The surface that the nanobody covered on Holliday junction resolvase was made mostly of loops, with small contributions from a strand and a helix. It offered an aromatic ring, an acidic side chain, several aliphatic groups and a stretch of accessible backbone. None of the binders described here was made or tested, and all structures and effects on binding are predictions.

The target sequence was: MNKQKGTTFERECANFLTDNTSFWVERRALAGTLDKGDLIGVPNTVLECKNHKQLNIAGWVDEAEAEARNAGAHWFAALVKRRNKNVREAYAVMPLWLYAELLEELHG

The starting nanobody (VHH) sequence was: EVKLVESGGGLVQPGGSLRLSCAASGSVSDIYAMGWYRQTPGKQRDLVADINIDLRARYGDSVKGRFTISRDNTKNTVYLQMNSLKPEDTAVYYCYGLDLFNKAYWGQGTQVTVSS

This is the structural model for those sequences.
């Protein structure tokens, strides 16, 4: 059940990102014992899609960071589903230090 | 280390054709997506075309119907057939690759100039 709900949210995230950026984003097929993020297509970035009743922001962001390290990616975020909201309203959560680097890339 | 090696650029008259190729070499894992971006001075790189490992392709709006991307997965090589070239297609064309870990690779670029 959780696997299927997570799969649906993953697809929604992938479609939204594909439609609203220059990237072609798709769900990563589940493989082996090593997670490298839920989505493929955003360079140098690990994205973890979380659709759970109980929030665990710190754990999810820590997992996304660890998976980024495993993948050799610099950028990462937990994409967090909001109940009864379109996927465009989901949260992208990252540590403040990474957000500061994003601000520098945009305006520095 | 993975390296992308481009070829096929040059000078061509309007209405003409060019074929670009790009091969990935080095310690490659499976390359998920390969393709081409182009850049004119002072602008960001724009998608021209890309093609994933399942051979599904997409094209930028300005090249649909004129350009065709194809891919040989056994050689990690991508080809871009550019037909009906216009002066607006003049740019540096960069090969692009994305592996299964979202690591991006860029070629050095090849100049395409469409001019009388």
């Amino acid at each position: 059940m959780n696997k299927q709900k997570g799969t649906t949210f993953e697809r929604e995230c992938a479609n939204f990102l594909t439609d609203n950026t220059s990237f072609w984003v798709e769900r990563r097929a589940l493989a082996g014992t090593l997670d490298k993020g839920d989505l493929i297509g955003v360079p140098n970035t690990v994205l973890e899609c979380k659709n759970h009743k109980q929030l665990n922001i710190a754990g999810w962001v820590d997992e996304a960071e660890a998976e980024a390290r495993n993948a050799g990616a610099h950028w990462f975020a937990a994409l967090v589903k909001r109940r009864n909201k379109n996927v465009r309203e989901a949260y992208a959560v990252m540590p403040l230090w990474l957000y500061a680097e994003l601000l520098e890339e945009l305006h520095g | 280390e993975v390296k992308l090696v481009e070829s096929g650029g040059g000078l061509v008259q309007p209405g003409g054709s060019l074929r670009l190729s790009c091969a990935a070499s080095g310690s490659v894992s499976d390359i998920y997506a390969m393709g081409w971006y182009r850049q004119t001075p002072g602008k960001q790189r724009d998608l021209v075309a890309d093609i994933n490992i399942d051979l599904r392709a997409r094209y930028g709006d300005s090249v649909k119907g004129r350009f065709t991307i194809s891919r040989d997965n056994t050689k990690n090589t991508v080809y871009l057939q550019m037909n009906s070239l216009k002066p607006e297609d003049t740019a540096v064309y960069y090969c692009y690759g994305l592996d299964l870990f979202n690591k991006a690779y860029w070629g050095q670029g090849t100049q395409v100039t469409v001019s009388s």

Residues are numbered sequentially along each chain, not by an antibody scheme. In the starting model, the binder's CDR1 and CDR2 loops gathered around target W24 and E26, while CDR3 lay mainly along the target segment from L39 to T45. Each mutant carried a change in the binder and was compared with the reference, the best design up to that point, initially the starting nanobody.

By the model's reckoning, the N102D mutant was a much weaker binder than the reference. In CDR3, N102 had hydrogen-bonded to the backbone of target L39, G41, V42 and T45, packed against I40 and V42, and paired its own backbone with that of N44. The mutant could not be placed reliably. Aspartate has nearly the same shape but lacks the amide donor, and its charge probably suited the target's backbone carbonyls poorly.

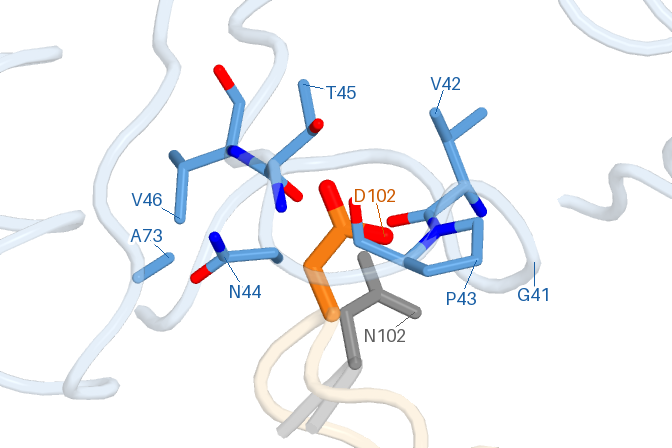
N102D laid onto the reference pose near target G41 to T45, with the old side chain in gray, the new one in orange and target residues in blue. Only one of the repeated predictions is pictured each time, with dashes for its possible hydrogen bonds; the discussion ignores those that don't recur across predictions.

The N102E mutant was dropped, as it was predicted to bind the target far worse. Again, no dependable pose emerged to replace the asparagine's network. Glutamate reaches farther than aspartate but is equally unable to donate side-chain hydrogen bonds, suggesting that extra length could not make a carboxylate acceptable here.

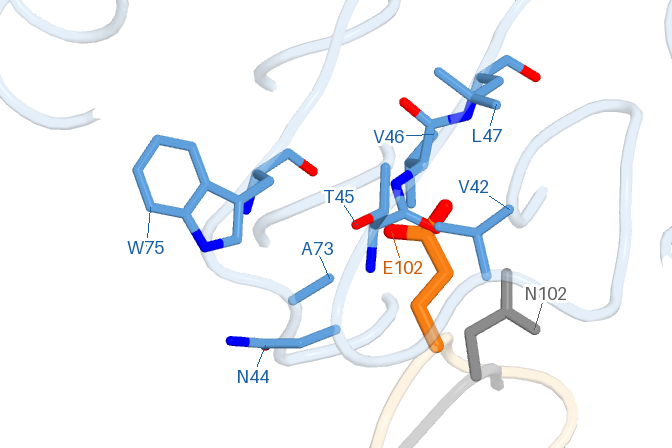
N102E laid onto the reference pose near target V42, N44, T45 and V46.

R56Y left the nanobody a weaker binder in the prediction. R56, in CDR2, had rested against target W24 and formed a salt bridge with E26, whereas the mutant's placement was uncertain. Tyrosine removed the charge and put a rigid ring in place of a flexible chain, and this mutant alone could not separate those effects.

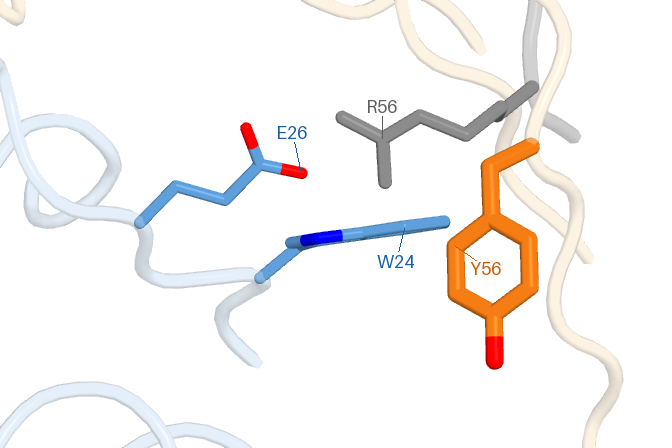
R56Y beside target W24 and E26.

Introduced into the binder, N52P gave a computed affinity that was severely compromised. This CDR2 asparagine had packed against target W24 while hydrogen-bonding to E26, and the model found no convincing arrangement with proline. Proline cannot donate that bond and also restricts the backbone, so both lost polar contact and a distorted loop were plausible causes.

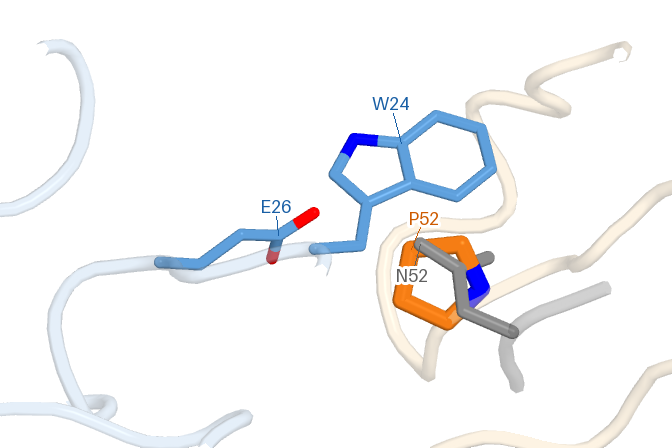
N52P beside target W24 and E26.

Y32Q, applied to this binder, yielded a much looser predicted complex. In CDR1, Y32 had hydrogen-bonded to target E26 and leaned on I40, but the glutamine's contacts could not be assigned with confidence. Because glutamine can still form hydrogen bonds, loss of the broad aromatic surface seemed the likelier explanation.

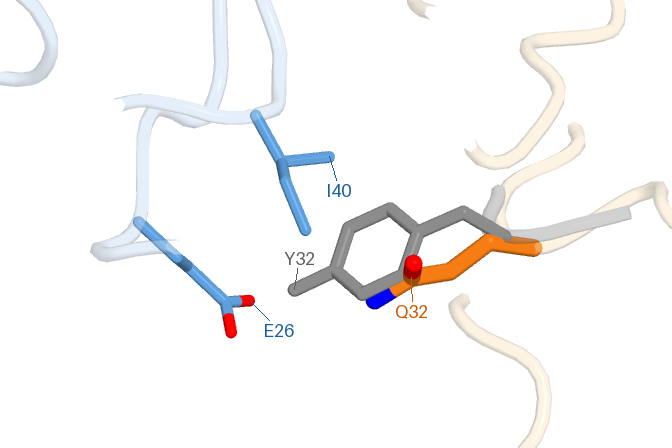
Y32Q with target E26 and I40.

Introducing L98F into the binder sharply decreased its predicted affinity for the target. L98, in CDR3, had lain against target G41 and P43, and the mutant had no trustworthy pose. Glycine and proline allow a close approach to the main chain, which may have left too little room for a rigid phenyl ring.

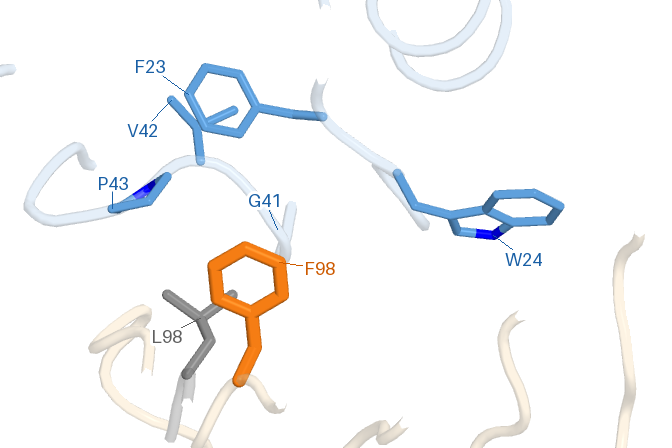
L98F with target F23, W24, G41 and P43.

The L98V mutant was, as the model judged it, a far weaker binder than the reference. Its position on the target remained unresolved. Valine is hydrophobic but shorter than leucine and branched nearer the backbone, so it may have failed to reach target G41 and P43.

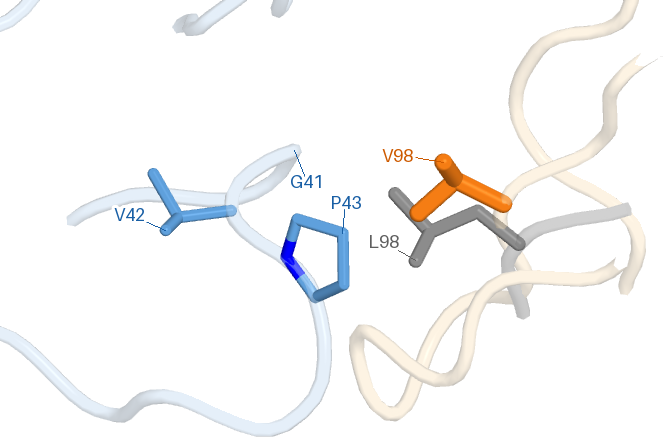
L98V with target G41, V42 and P43.

The L98Y mutant was set aside, with much poorer computed binding. No reliable contacts replaced those of leucine with target G41 and P43. The result echoed that of phenylalanine, suggesting that an added hydroxyl did nothing to relieve the awkward fit of a ring.

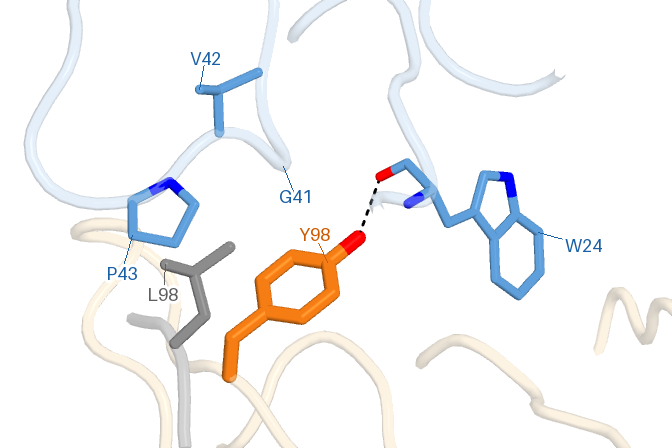
L98Y with target W24, G41 and P43.

L98T left the nanobody a much weaker predicted binder, without a well-defined pose. Threonine resembles valine in shape and would bring a polar group to the place where leucine had covered target G41 and P43. With both larger and smaller replacements faring badly, the site appeared to select for leucine's particular length and shape.

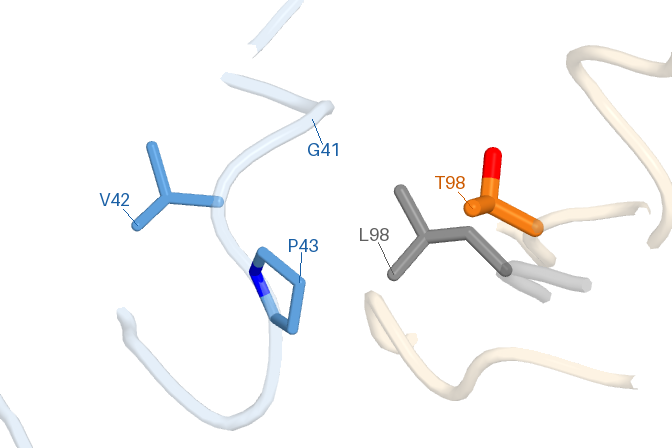
L98T with target G41, V42 and P43.

Once in the binder, R56W gave a modelled affinity that was reduced. The complex was too uncertain to show whether anything replaced arginine's contacts with target W24 and E26. As with tyrosine, a bulky ring seemed ill suited to this position, despite the aromatic neighbour on the target.

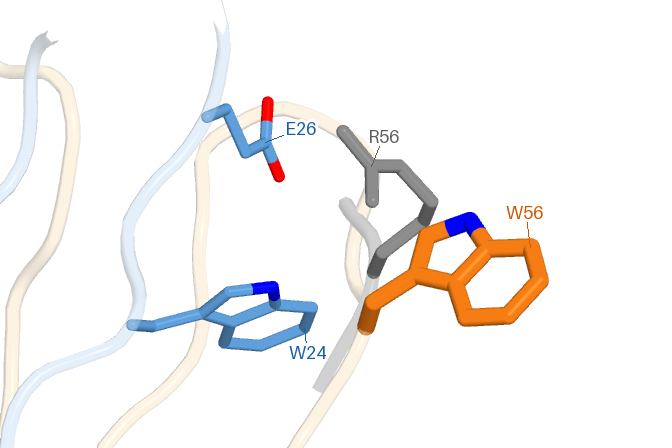
R56W beside target W24 and E26.

A57T, applied to this binder, yielded tighter predicted binding, and the mutant became the reference. This CDR2 position only grazed target W24, whether it held alanine or threonine, so the contacts did not explain the gain. The branched side chain may have steadied the segment carrying binder R56 and R58.

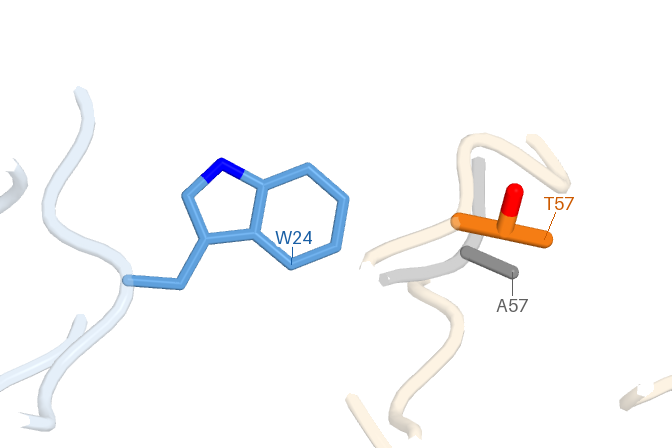
A57T near target W24.

Introducing A104R into the binder, which now carried T57, left its computed affinity essentially unchanged. Both alanine and arginine at this CDR3 position packed against target P43. The longer, charged side chain found no additional partner, which probably explained the lack of benefit, and alanine was retained.

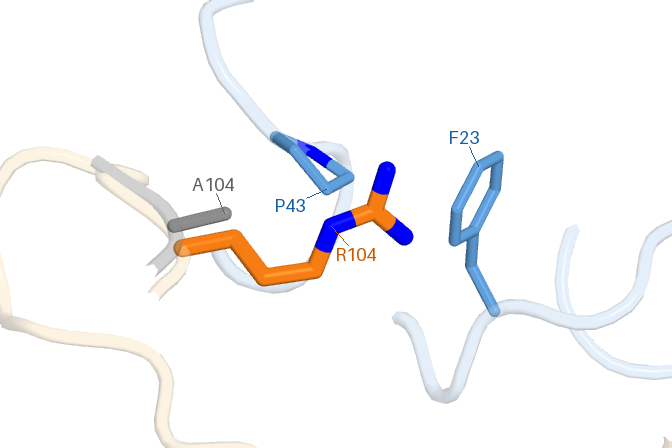
A104R with target F23 and P43.

By the model's estimate, the R58M mutant was about as good a binder as the reference. There, R58 of CDR2 had hydrogen-bonded to the backbone of target S22 and F23 and lain against W24. Methionine kept only the packing, while binder Y37 gained contact with target S22 and a hydrogen bond to its backbone. Losses and gains may have balanced, and the change was not carried forward.

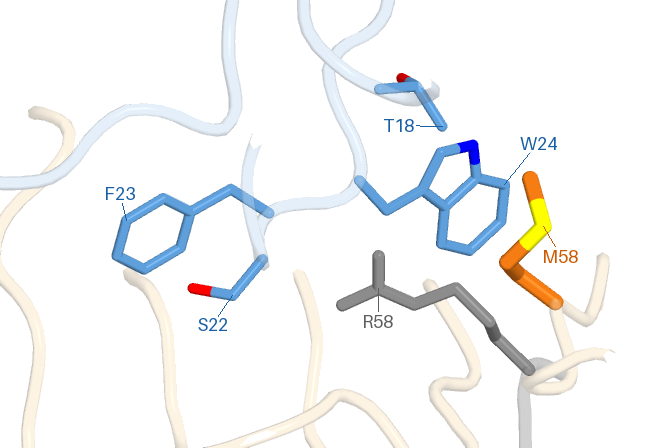
R58M with target S22, F23 and W24.

The N102Q mutant was discarded because it was predicted to bind worse. Glutamine preserved the hydrogen bonds to the backbone of target G41, V42, N44 and T45, and reached that of L39, which asparagine did not in this reference. Binder Y37 also gained a bond to the backbone of target S22. Packing against target I40 and P43 remained, but that against V42 was lost. The amide thus seemed better tolerated than a carboxylate, although the extra methylene probably spoiled the close fit.

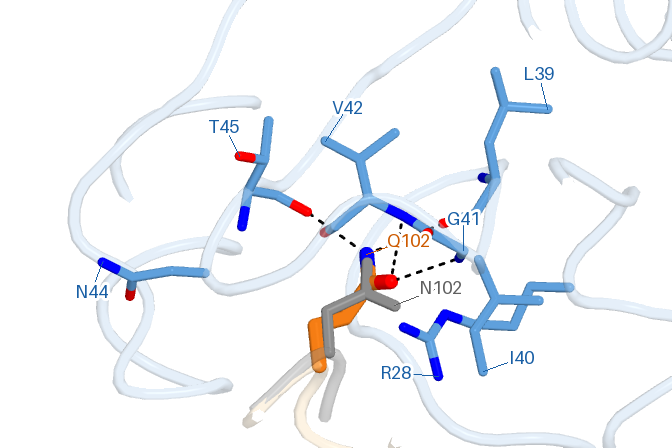
N102Q with target L39, I40, G41, V42, N44 and T45.

Y32W made the nanobody a stronger binder in the model, and it joined A57T in the reference. Tyrosine had hydrogen-bonded to target E26 and touched A31 and I40. Tryptophan gave up that bond and the A31 contact, instead spreading across target W24, E26 and I40. The larger ring system apparently gained more through packing than was lost with the hydroxyl.

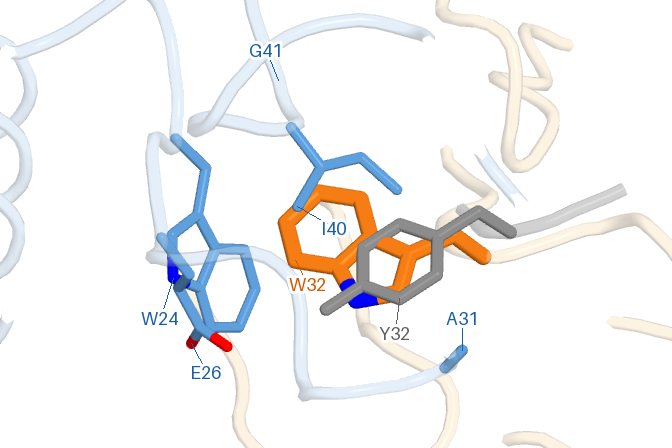
Y32W with target W24, E26, A31 and I40.

Introduced into this new reference, W32K gave a predicted affinity that was greatly diminished. Where tryptophan had bridged target W24, E26 and I40, lysine produced no credible binding arrangement. Although it could in principle pair with E26, a thin, charged chain offers little flat surface, which supported the inference that this position needed an aromatic ring.

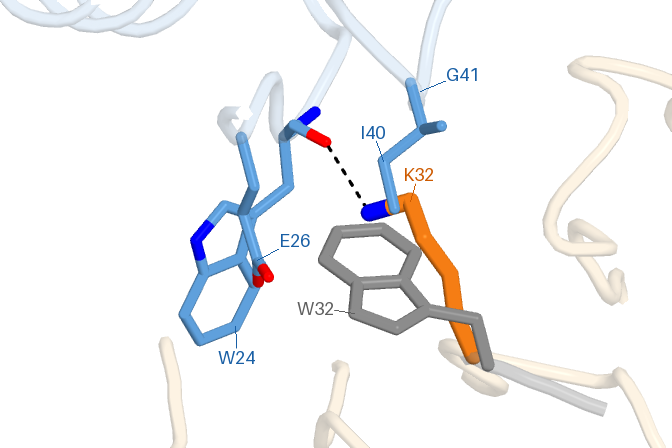
W32K with target W24, E26, I40 and G41.

L100Y, applied to the reference, yielded a binder predicted to be roughly equivalent and was not kept. This CDR3 residue hydrogen-bonded to target R28 through its backbone, both before and after the change. Tyrosine added packing against target I40 without evident benefit, suggesting that the main chain mattered more here than the side chain.

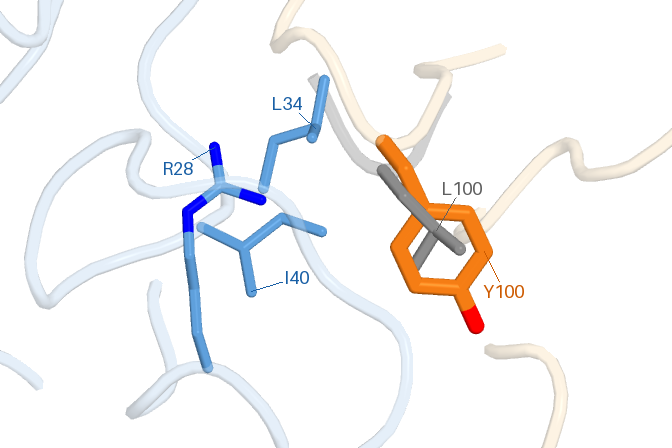
L100Y with target R28, L34 and I40.

Introducing R56Q into the binder left its expected affinity about the same, and arginine stayed. Glutamine maintained the contact with target W24 but lost the salt bridge to E26. At least with W32 and T57 present in the binder, the charge seemed dispensable, so the earlier losses with tyrosine and tryptophan more likely reflected their bulk or rigidity.

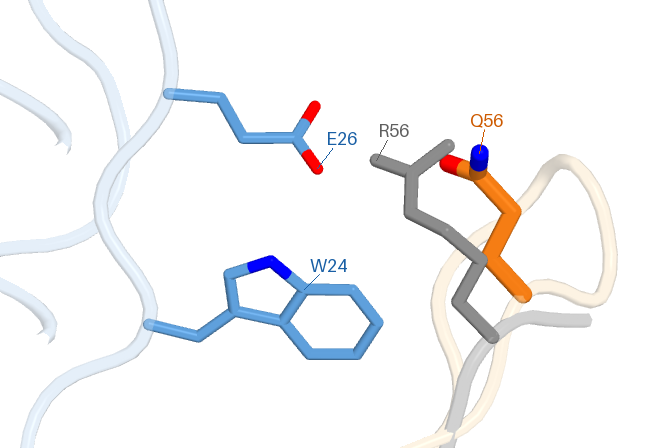
R56Q beside target W24 and E26.

By the model's reckoning, the A33L mutant was a stronger binder than the reference, and it was adopted. Alanine at this CDR1 position had made no consistent contact with the target, whereas leucine reached target W24. The longer aliphatic side chain probably filled unused space beside the indole, extending the nonpolar patch formed by binder W32.

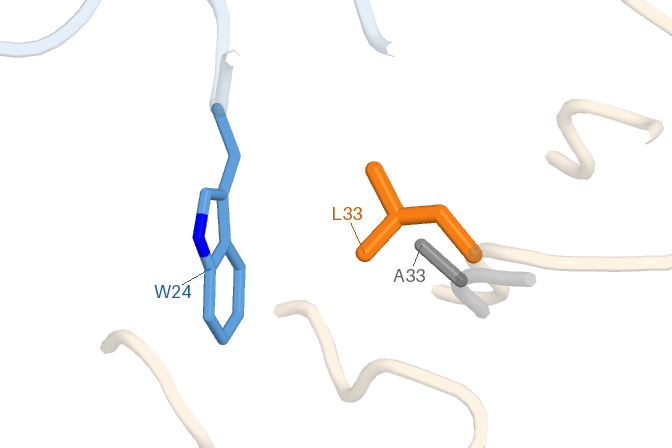
A33L beside target W24.

The best design overall was therefore Y32W+A33L+A57T. It was predicted to bind far better than the starting nanobody, although its interface was modelled with only moderate confidence.

Its sequence was: EVKLVESGGGLVQPGGSLRLSCAASGSVSDIWLMGWYRQTPGKQRDLVADINIDLRTRYGDSVKGRFTISRDNTKNTVYLQMNSLKPEDTAVYYCYGLDLFNKAYWGQGTQVTVSS

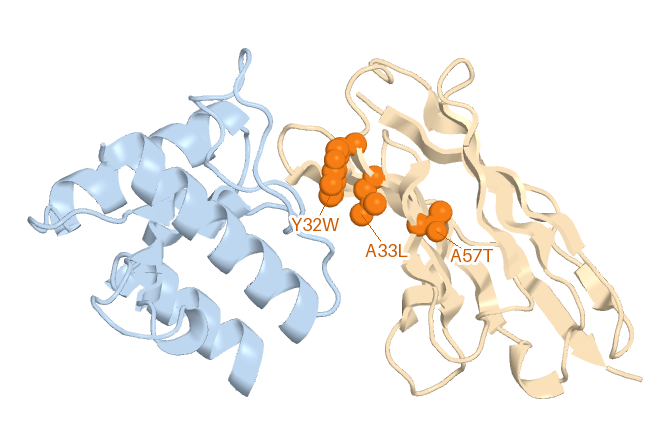
The final complex, with the target in pale blue, the binder in pale orange and the side chains changed by Y32W+A33L+A57T as orange spheres.

Taken together, the predictions favored a binder that surrounded target W24 and closely matched the backbone from target L39 to T45. Binder W32, L33, D50, N52, R56 and R58 all packed against that tryptophan. The preferred side chains were a large aromatic at binder position 32, leucine at 33, asparagine at 52 to hydrogen-bond with target E26, and threonine at 57 for reasons the contacts left open. In CDR3, the predictions favored leucine at 98 against target G41 and P43, and a short, neutral amide at 102. Binder F101 contacted target K36 and A71 but was never varied.

Glutamine at binder position 56, methionine at 58, tyrosine at 100 and arginine at 104 were tolerated without predicted gain. The choices to avoid, according to the models, were acidic or longer side chains at 102, aromatic or short β-branched ones at 98, proline at 52, aromatic rings at 56, and flexible polar or charged side chains at 32.